The target is a CHC2 zinc finger domain-containing protein from Bacteroidales, possibly just one domain of it: MERTEIDAMRHIPLADFLARLGHEPVRRSGNELWYRAPYRNERTPSFRVNVAKQLWYDFGTGKGGDIFTLAGEFIGSNDFMEQVKFIAETANMPMPVPEVSKPTFLPKPSEPAFEGVEA

The starting nanobody, numbered sequentially along its chain: QVQLQESGGGLVQPGGSLRLSCAASGRLSSNYVTSWFRQAPGKEREFVAVADFRAGAAFYADSVQGRFTVSRDDAKNTVYLQMNSLKPEDTAVYYCAITLFDEGFTRSTYWGQGTQVTVSA

The predicted pose of the binder on its target:
Amino acid sequence: MERTEIDAMRHIPLADFLARLGHEPVRRSGNELWYRAPYRNERTPSFRVNVAKQLWYDFGTGKGGDIFTLAGEFIGSNDFMEQVKFIAETANMPMPVPEVSKPTFLPKPSEPAFEGVEA
Amino acid sequence: QVQLQESGGGLVQPGGSLRLSCAASGRLSSNYVTSWFRQAPGKEREFVAVADFRAGAAFYADSVQGRFTVSRDDAKNTVYLQMNSLKPEDTAVYYCAITLFDEGFTRSTYWGQGTQVTVSA
């Protein structure tokens, strides 16, 4: 997997990704887009995308993250390569090729810089 | 760190009203989101409402739309759930949750311990 391909996926706007999957926001408030949760059966707009930070948060479940974790919710998988594959298929990007010589550093799948600490 | 205490639950007749309070004992930033949940015995927890007061956005479950309203009093560090036209199916333990969004680094969710609401004749 080339790091530049993963970095390109991080720049795909969450709203564009969701739109390709058939989901449109129900309201906009500044930098926040509110959706019905796109990966679970919820009618209340409890899912929020911040367009400036390109982070999502689901207030119904307490989950949040970047495009990779969002892909994980759609496919039910924490496997980063499965998440990458789904994003590539959705965005019509080339499928990343597994590198025979593993990169010494991979970008983290979670972007939000939250420490993964939940109170 | 933030500790939340719900209050204002109780027994009320159908058609009645209650106001639940969710008082925070720690510092709240100006950028937080409040969520309310409820859980009836033997049922899964149900999402009731979410409010982002800074953005002026609030959303409610279909079952409570038009009857419940979320509000706040920043001076008292307290969030409220006003419940009107109560029905027996609103009977549950109600929980508040507050999610703080710090300047770009962390987000933390704090939960109250719940308050019982019972709607019966």
């Amino acid at each position: 997997m080339e790091r530049t391909e993963i970095d390109a996926m991080r720049h795909i706007p969450l709203a564009d990704f969701l739109a390709r999957l058939g989901h449109e926001p129900v309201r906009r408030s500044g930098n926040e887009l509110w959706y019905r949760a796109p990966y679970r059966n919820e009618r209340t707009p409890s899912f929020r995308v911040n367009v400036a930070k390109q982070l999502w948060y689901d207030f119904g479940t307490g989950k949040g993250g970047d495009i990779f974790t969002l892909a994980g919710e759609f496919i039910g998988s924490n496997d980063f390569m499965e998440q990458v594959k789904f994003i590539a298929e959705t965005a019509n990007m080339p499928m990343p090729v597994p590198e025979v010589s593993k990169p010494t550093f991979l970008p983290k799948p979670s972007e939000p810089a939250f420490e993964g600490v939940e109170a | 760190q933030v500790q939340l205490q719900e209050s204002g639950g109780g027994l009320v007749q159908p058609g009645g009203s209650l106001r639940l309070s969710c008082a925070a004992s720690g510092r709240l930033s100006s950028n937080y989101v409040t969520s309310w949940f409820r859980q009836a015995p033997g049922k899964e927890r149900e999402f009731v409402a979410v409010a982002d007061f800074r953005a002026g956005a609030a959303f409610y479950a279909d079952s409570v739309q038009g009857r419940f309203t979320v509000s706040r009093d920043d001076a008292k560090n307290t969030v409220y759930l006003q419940m009107n036209s109560l029905k027996p199916e609103d009977t549950a333990v109600y929980y508040c949750a507050i999610t703080l969004f710090d300047e770009g680094f962390t987000r933390s969710t704090y939960w109250g311990q719940g308050t019982q609401v019972t709607v019966s004749a």

Every structure and binding outcome here is computed rather than measured.

Q: Is a variant with histidine in place of the nanobody's Phe101 worth making for tighter binding?

A: No, it is predicted to bind far worse than the starting design, our initial baseline. Phe101, in the CDR3 loop, rests against the target's Arg48, Tyr57 and Phe59. With histidine, no reliable arrangement of the complex emerges. A smaller, more polar ring is probably a poor partner for this largely aromatic patch.

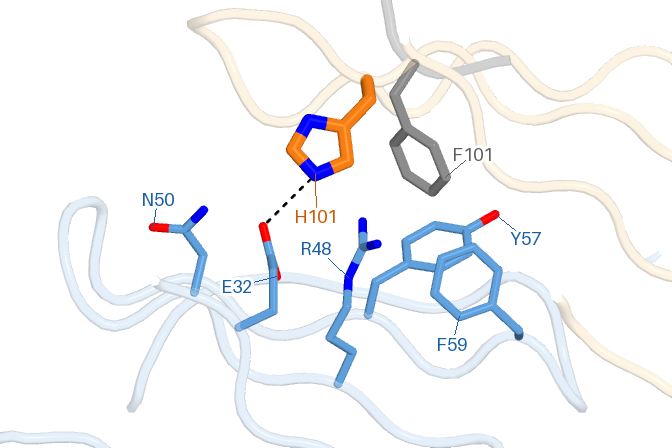
Histidine (new, orange) in place of Phe101 (old, gray), with target residues including Arg48, Tyr57 and Phe59 in blue. In every panel, a dashed line is a polar contact in that particular model; some don't hold up in repeat predictions, and the text doesn't count them.

Q: Would you expect phenylalanine in place of Gly104 to weaken binding?

A: No, comparable binding is expected. This CDR3 glycine only grazes the target's Lys53, and the added ring finds no lasting partner. The nanobody's Arg107 also loses contact with target Phe114, at no apparent cost.

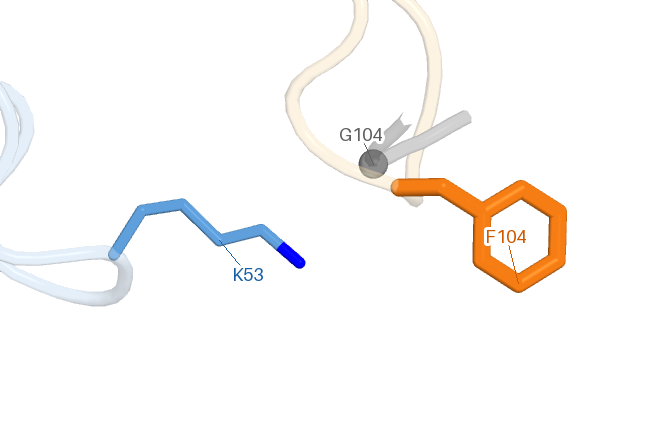
Phenylalanine in place of Gly104, shown with target Lys53.

Q: Does leucine in place of Ala57 improve binding?

A: Yes, the prediction is an improvement, and this becomes the baseline. In CDR2, alanine lies against the target's Trp34, while leucine meets target Arg27, whose hydrocarbon stem can suit a nonpolar neighbor. The nanobody also repositions, taking its Asp52 away from the similarly negative target Glu32. The new contact, the eased repulsion or both may contribute.

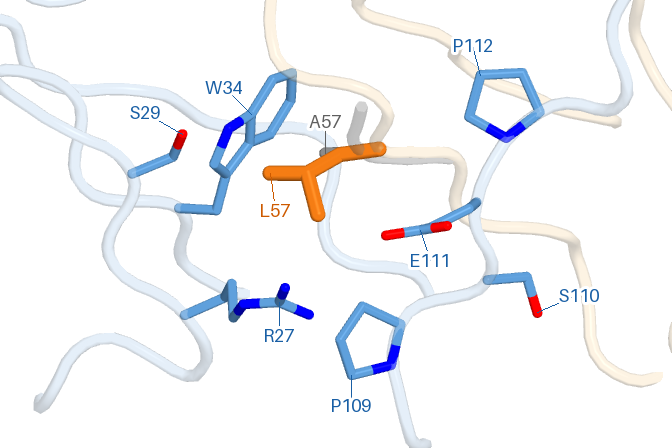
Leucine in place of Ala57 with target Arg27, Ser29 and Trp34, the old nanobody overlaid on the new pose.

Q: Does lysine in place of Arg107 compromise binding?

A: No, predicted binding is about the same. Arginine leans on the target's Tyr57 from CDR3, whereas lysine keeps the positive charge but holds no consistent contact. The arginine's interaction seems to be worth little, and the baseline stays.

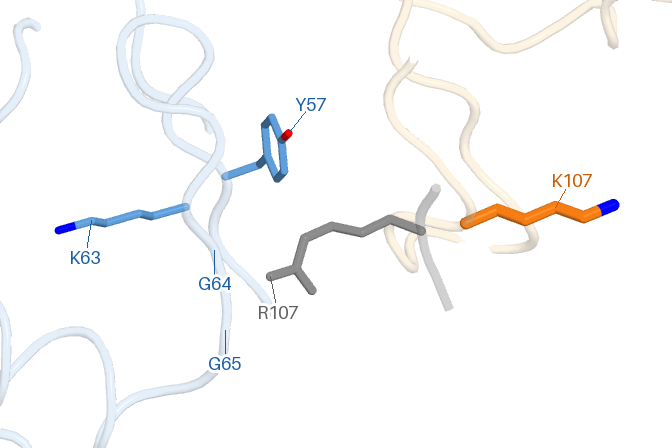
Lysine in place of Arg107, with target Tyr57 and Lys63.

Q: Does methionine in place of Val50 leave binding intact?

A: No, it is predicted to impair binding severely. Val50, in CDR2, nestles against the target's Trp34 and Phe59, and the methionine variant has no dependable placement on the target. Both side chains are hydrophobic, so the likely trouble is methionine's extra length in a space suited to compact valine.

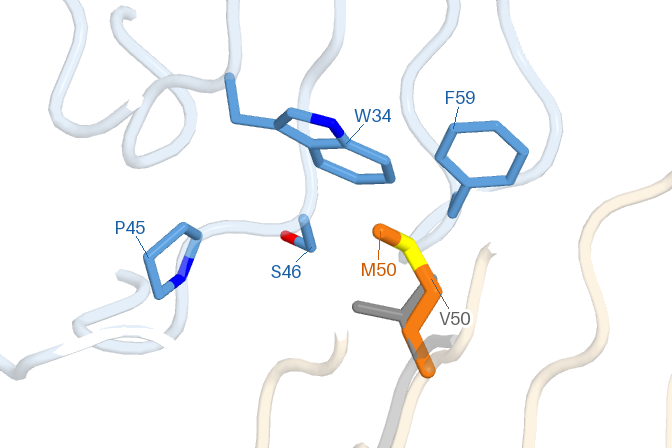
Methionine in place of Val50 with target Trp34, Ser46 and Phe59, the variant overlaid on the earlier pose.

Q: How would you describe the impact of tyrosine in place of Leu57?

A: Strongly negative, according to the prediction. Leucine sits against the target's Arg27, but with tyrosine the complex can no longer be modelled with confidence. Aromatic rings often pair well with arginine, yet this one may be too long and rigid for a spot that accepts alanine and prefers leucine.

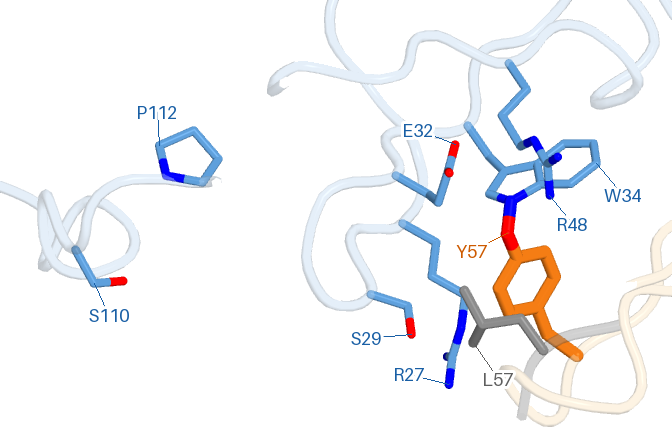
Tyrosine in place of Leu57, with target Arg27, Glu32, Trp34 and Arg48.

Q: Is leucine in place of Val50 worth synthesizing?

A: No, it is predicted to bind worse, though the drop is smaller than with methionine. Leucine keeps valine's contacts with the target's Trp34 and Phe59 and also reaches target Ser46. Meanwhile, the nanobody's framework residue Phe47 comes away from target Gly60. Extra bulk may be disturbing the neighboring fit, which agrees with the methionine result.

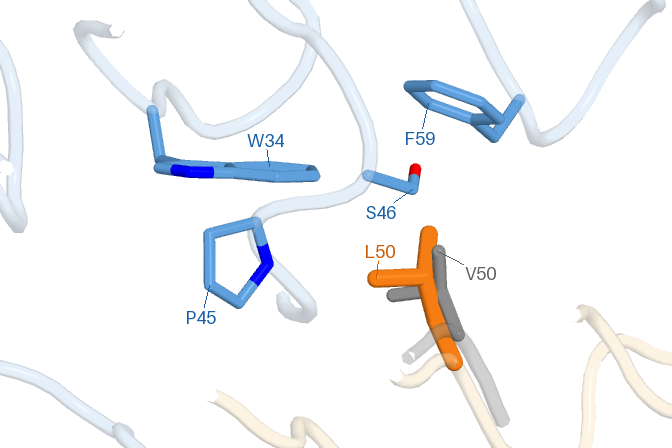
Leucine in place of Val50, with target Trp34, Ser46 and Phe59.

Q: Should we anticipate weaker binding with lysine in place of Asp102?

A: Yes, weaker binding is predicted. This CDR3 aspartate has no regular partner on the target. Lysine brushes the target's Lys53, and the nanobody's Gly104 gains a backbone hydrogen bond to that same residue. Bringing positive charges together could outweigh the new bond, but such a light contact does not settle the cause.

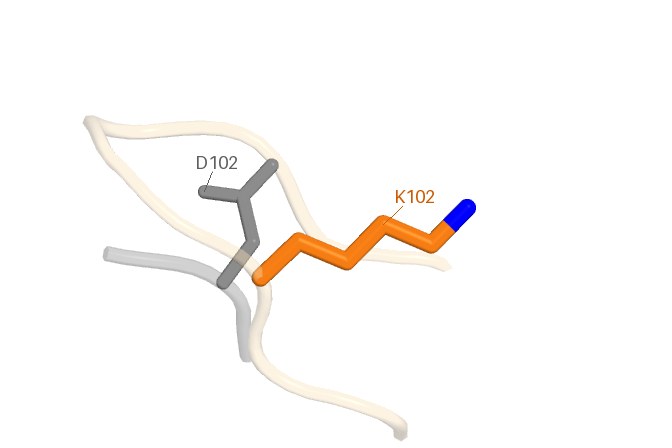
Lysine in place of Asp102, with no target residue close enough to be drawn.

Q: Is leucine in place of Ala55 an improvement?

A: No, it is a large computed regression. Ala55, in CDR2, only skims the target's Ser29, and the leucine variant yields no trustworthy model of the complex. That faint contact hardly explains the loss, though there may be too little room for a larger side chain.

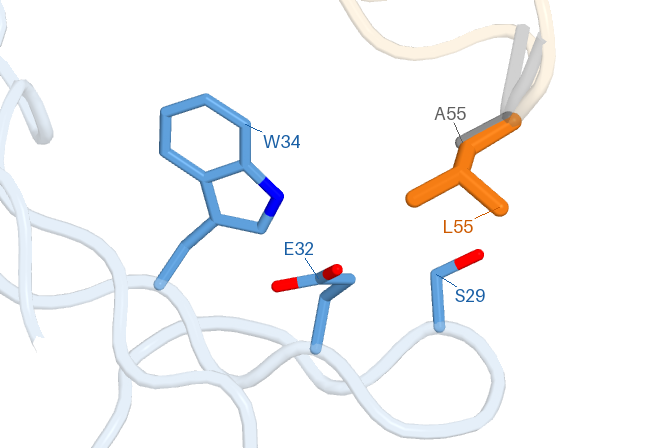
Leucine in place of Ala55 with target Ser29, Glu32 and Trp34, the variant overlaid on the earlier pose.

Q: Is binding compromised by tryptophan in place of Phe105?

A: No, predicted binding strengthens, and the tryptophan joins Leu57 in the baseline. Old and new rings both lie against the target's Leu55 from CDR3. With the partner unchanged, the contacts offer no clear explanation, although tryptophan's broader face could cover that hydrophobic side chain more fully.

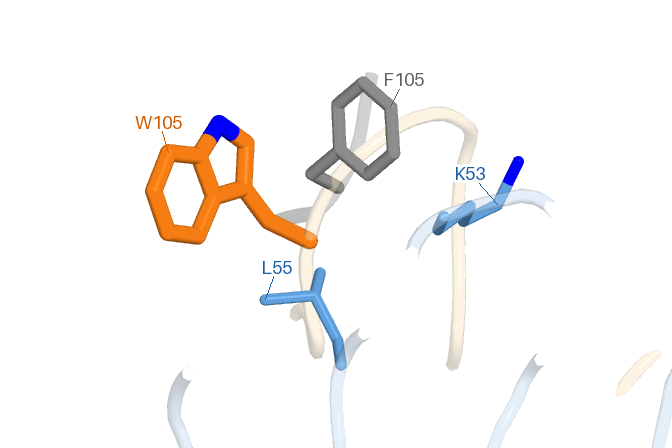
Tryptophan in place of Phe105, with target Lys53 and Leu55.

Q: Does binding stay intact with aspartate in place of Gly104?

A: Yes, it is essentially untouched in the prediction. Glycine now grazes the target's Leu55, while aspartate grazes target Lys53. Opposite charges might attract, but no salt bridge forms, and the baseline keeps its glycine.

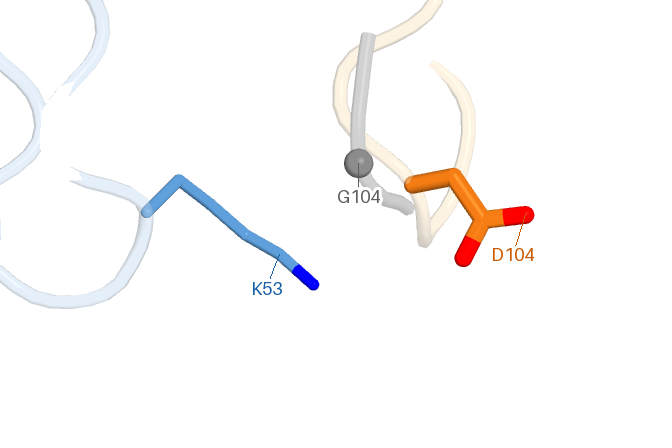
Aspartate in place of Gly104, shown with target Lys53.

Q: What is the impact of proline in place of Arg107?

A: Positive, by prediction, and the substitution is carried forward. By now the arginine has no stable target contact, whereas proline settles against the target's Tyr57. The nanobody shifts, and its Trp105 gains a hydrogen bond to target Glu32.

Proline pairs well with aromatic rings and restricts the backbone, so it may hold CDR3 in a useful shape, which flexible lysine would not. The gain comes even though the nanobody's Asp52 is back near target Glu32, suggesting that this repulsion is tolerable.

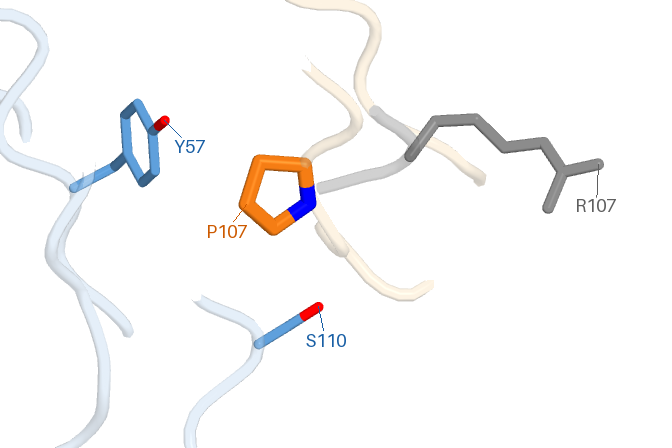
Proline in place of Arg107 with target Tyr57 and Ser110, the old nanobody overlaid on the new pose.

Q: Would asparagine in place of Gly104 be worth making for tighter binding?

A: Probably not, as computed binding looks unchanged. Like glycine, asparagine only skirts the target's Lys53 and Leu55. Its amide finds no hydrogen bond to the target, as one might expect at the rim of an interface.

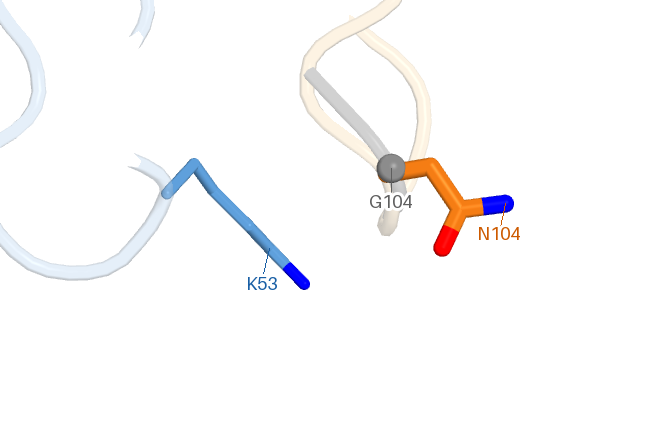
Asparagine in place of Gly104 with target Lys53, the old nanobody overlaid on the new pose.

Q: Would you expect glutamine in place of Phe101 to bind less well than the baseline?

A: Yes, much weaker binding is expected. Glutamine trades the ring's packing against the target's Arg48, Tyr57 and Phe59 for a hydrogen bond to Arg48. The nanobody moves, breaking the hydrogen bonds from its Trp105 to target Glu32 and from its Glu103 backbone to target Lys53. Its Asp52 leaves target Glu32, but that relief does not rescue it. Together with the histidine result, this suggests that a nonpolar ring here anchors the loop.

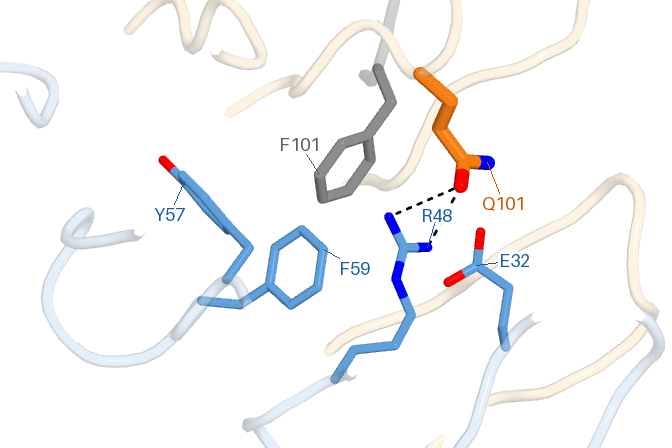
Glutamine in place of Phe101, with target Glu32, Arg48, Tyr57 and Phe59.

Q: Does proline in place of Thr109 represent an improvement?

A: No, modelled binding is neither better nor worse, so threonine stays. Its hydrogen bond from CDR3 to the target's Tyr57 gives way to a glancing contact, while the nanobody's Trp105 picks up target Val49. These changes may offset each other, or the bond may simply matter little.

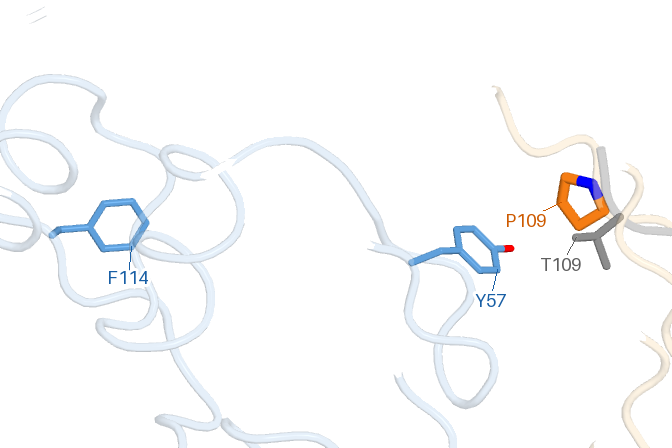
Proline in place of Thr109, with target Tyr57 and Phe114.

Q: Does isoleucine in place of Trp105 compromise binding?

A: Yes, predicted binding suffers. In this baseline, tryptophan hydrogen-bonds to the target's Glu32 and fits among its Arg48, Asn50, Lys53, Leu55, Trp56 and Tyr57. Isoleucine maintains none of this. The nanobody changes position, losing the bond from its Glu103 backbone to target Lys53 as well as the like-charge pairing at its Asp52. Hydrophobicity alone seems insufficient: isoleucine lacks both tryptophan's broad, flat ring and its hydrogen-bonding NH.

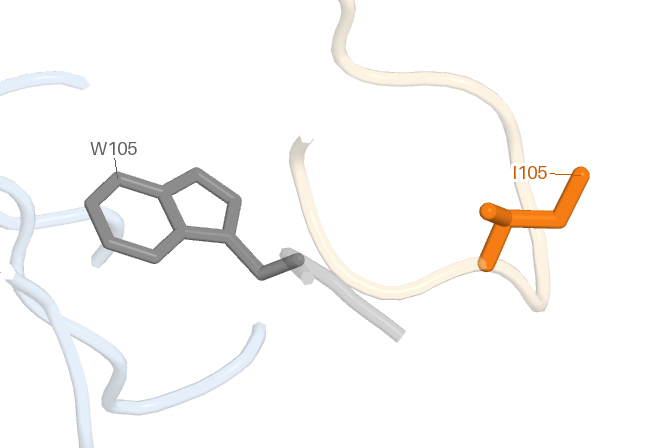
Isoleucine in place of Trp105, the old nanobody overlaid on the new pose, with no target residue close enough to be drawn.

Q: With Pro107 now present, does aspartate in place of Gly104 leave binding intact?

A: Yes, the prediction is essentially unchanged. The nanobody sits somewhat differently, but aspartate, like glycine, makes only passing contact with the target's Lys53 and Leu55. Again no salt bridge appears, and the baseline stands.

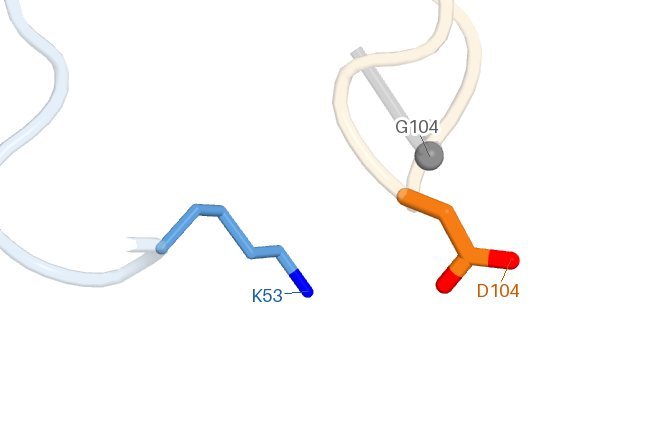
Aspartate in place of Gly104 in the Pro107 design, shown with target Lys53.

The best design carries leucine in place of Ala57, tryptophan in place of Phe105 and proline in place of Arg107. It has a confidently modelled interface and is predicted to bind far better than the start: QVQLQESGGGLVQPGGSLRLSCAASGRLSSNYVTSWFRQAPGKEREFVAVADFRAGLAFYADSVQGRFTVSRDDAKNTVYLQMNSLKPEDTAVYYCAITLFDEGWTPSTYWGQGTQVTVSA

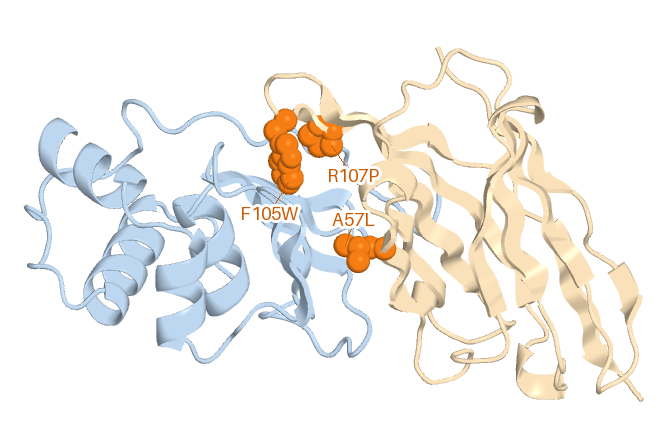
The whole final complex, with the target pale blue, the nanobody pale orange and the side chains that differ from the start as orange spheres.

So what does this target want? The predictions favor well-fitted rings in CDR3. Phenylalanine at nanobody position 101 covers the target's Arg48, Tyr57 and Phe59, and tryptophan at 105 adds broad packing and a hydrogen bond to target Glu32. Proline at 107 complements them against target Tyr57.

In CDR2, they favor nonpolar side chains of the right size: compact valine at 50 against target Trp34, small alanine at 55, and leucine at 57 against target Arg27.

Other contacts appear in the final model but are untested by substitution. The nanobody's Asp52 and Asp62 form salt bridges with target Arg48 and Arg43, respectively. Its Val33, Phe37, Phe47 and Thr99 gather around target Phe59 and Gly60, its own Phe59 meets target Arg27, Trp34 and Pro45, and its Trp111 meets target Phe114 and Val117.

On the nanobody, position 104 tolerates every replacement tried without a predicted gain, and 109 can give up its hydrogen bond. The predictions argue against polar replacements at 101, isoleucine at 105, lysine at 102, extra bulk at 50 or 55, and tyrosine at 57.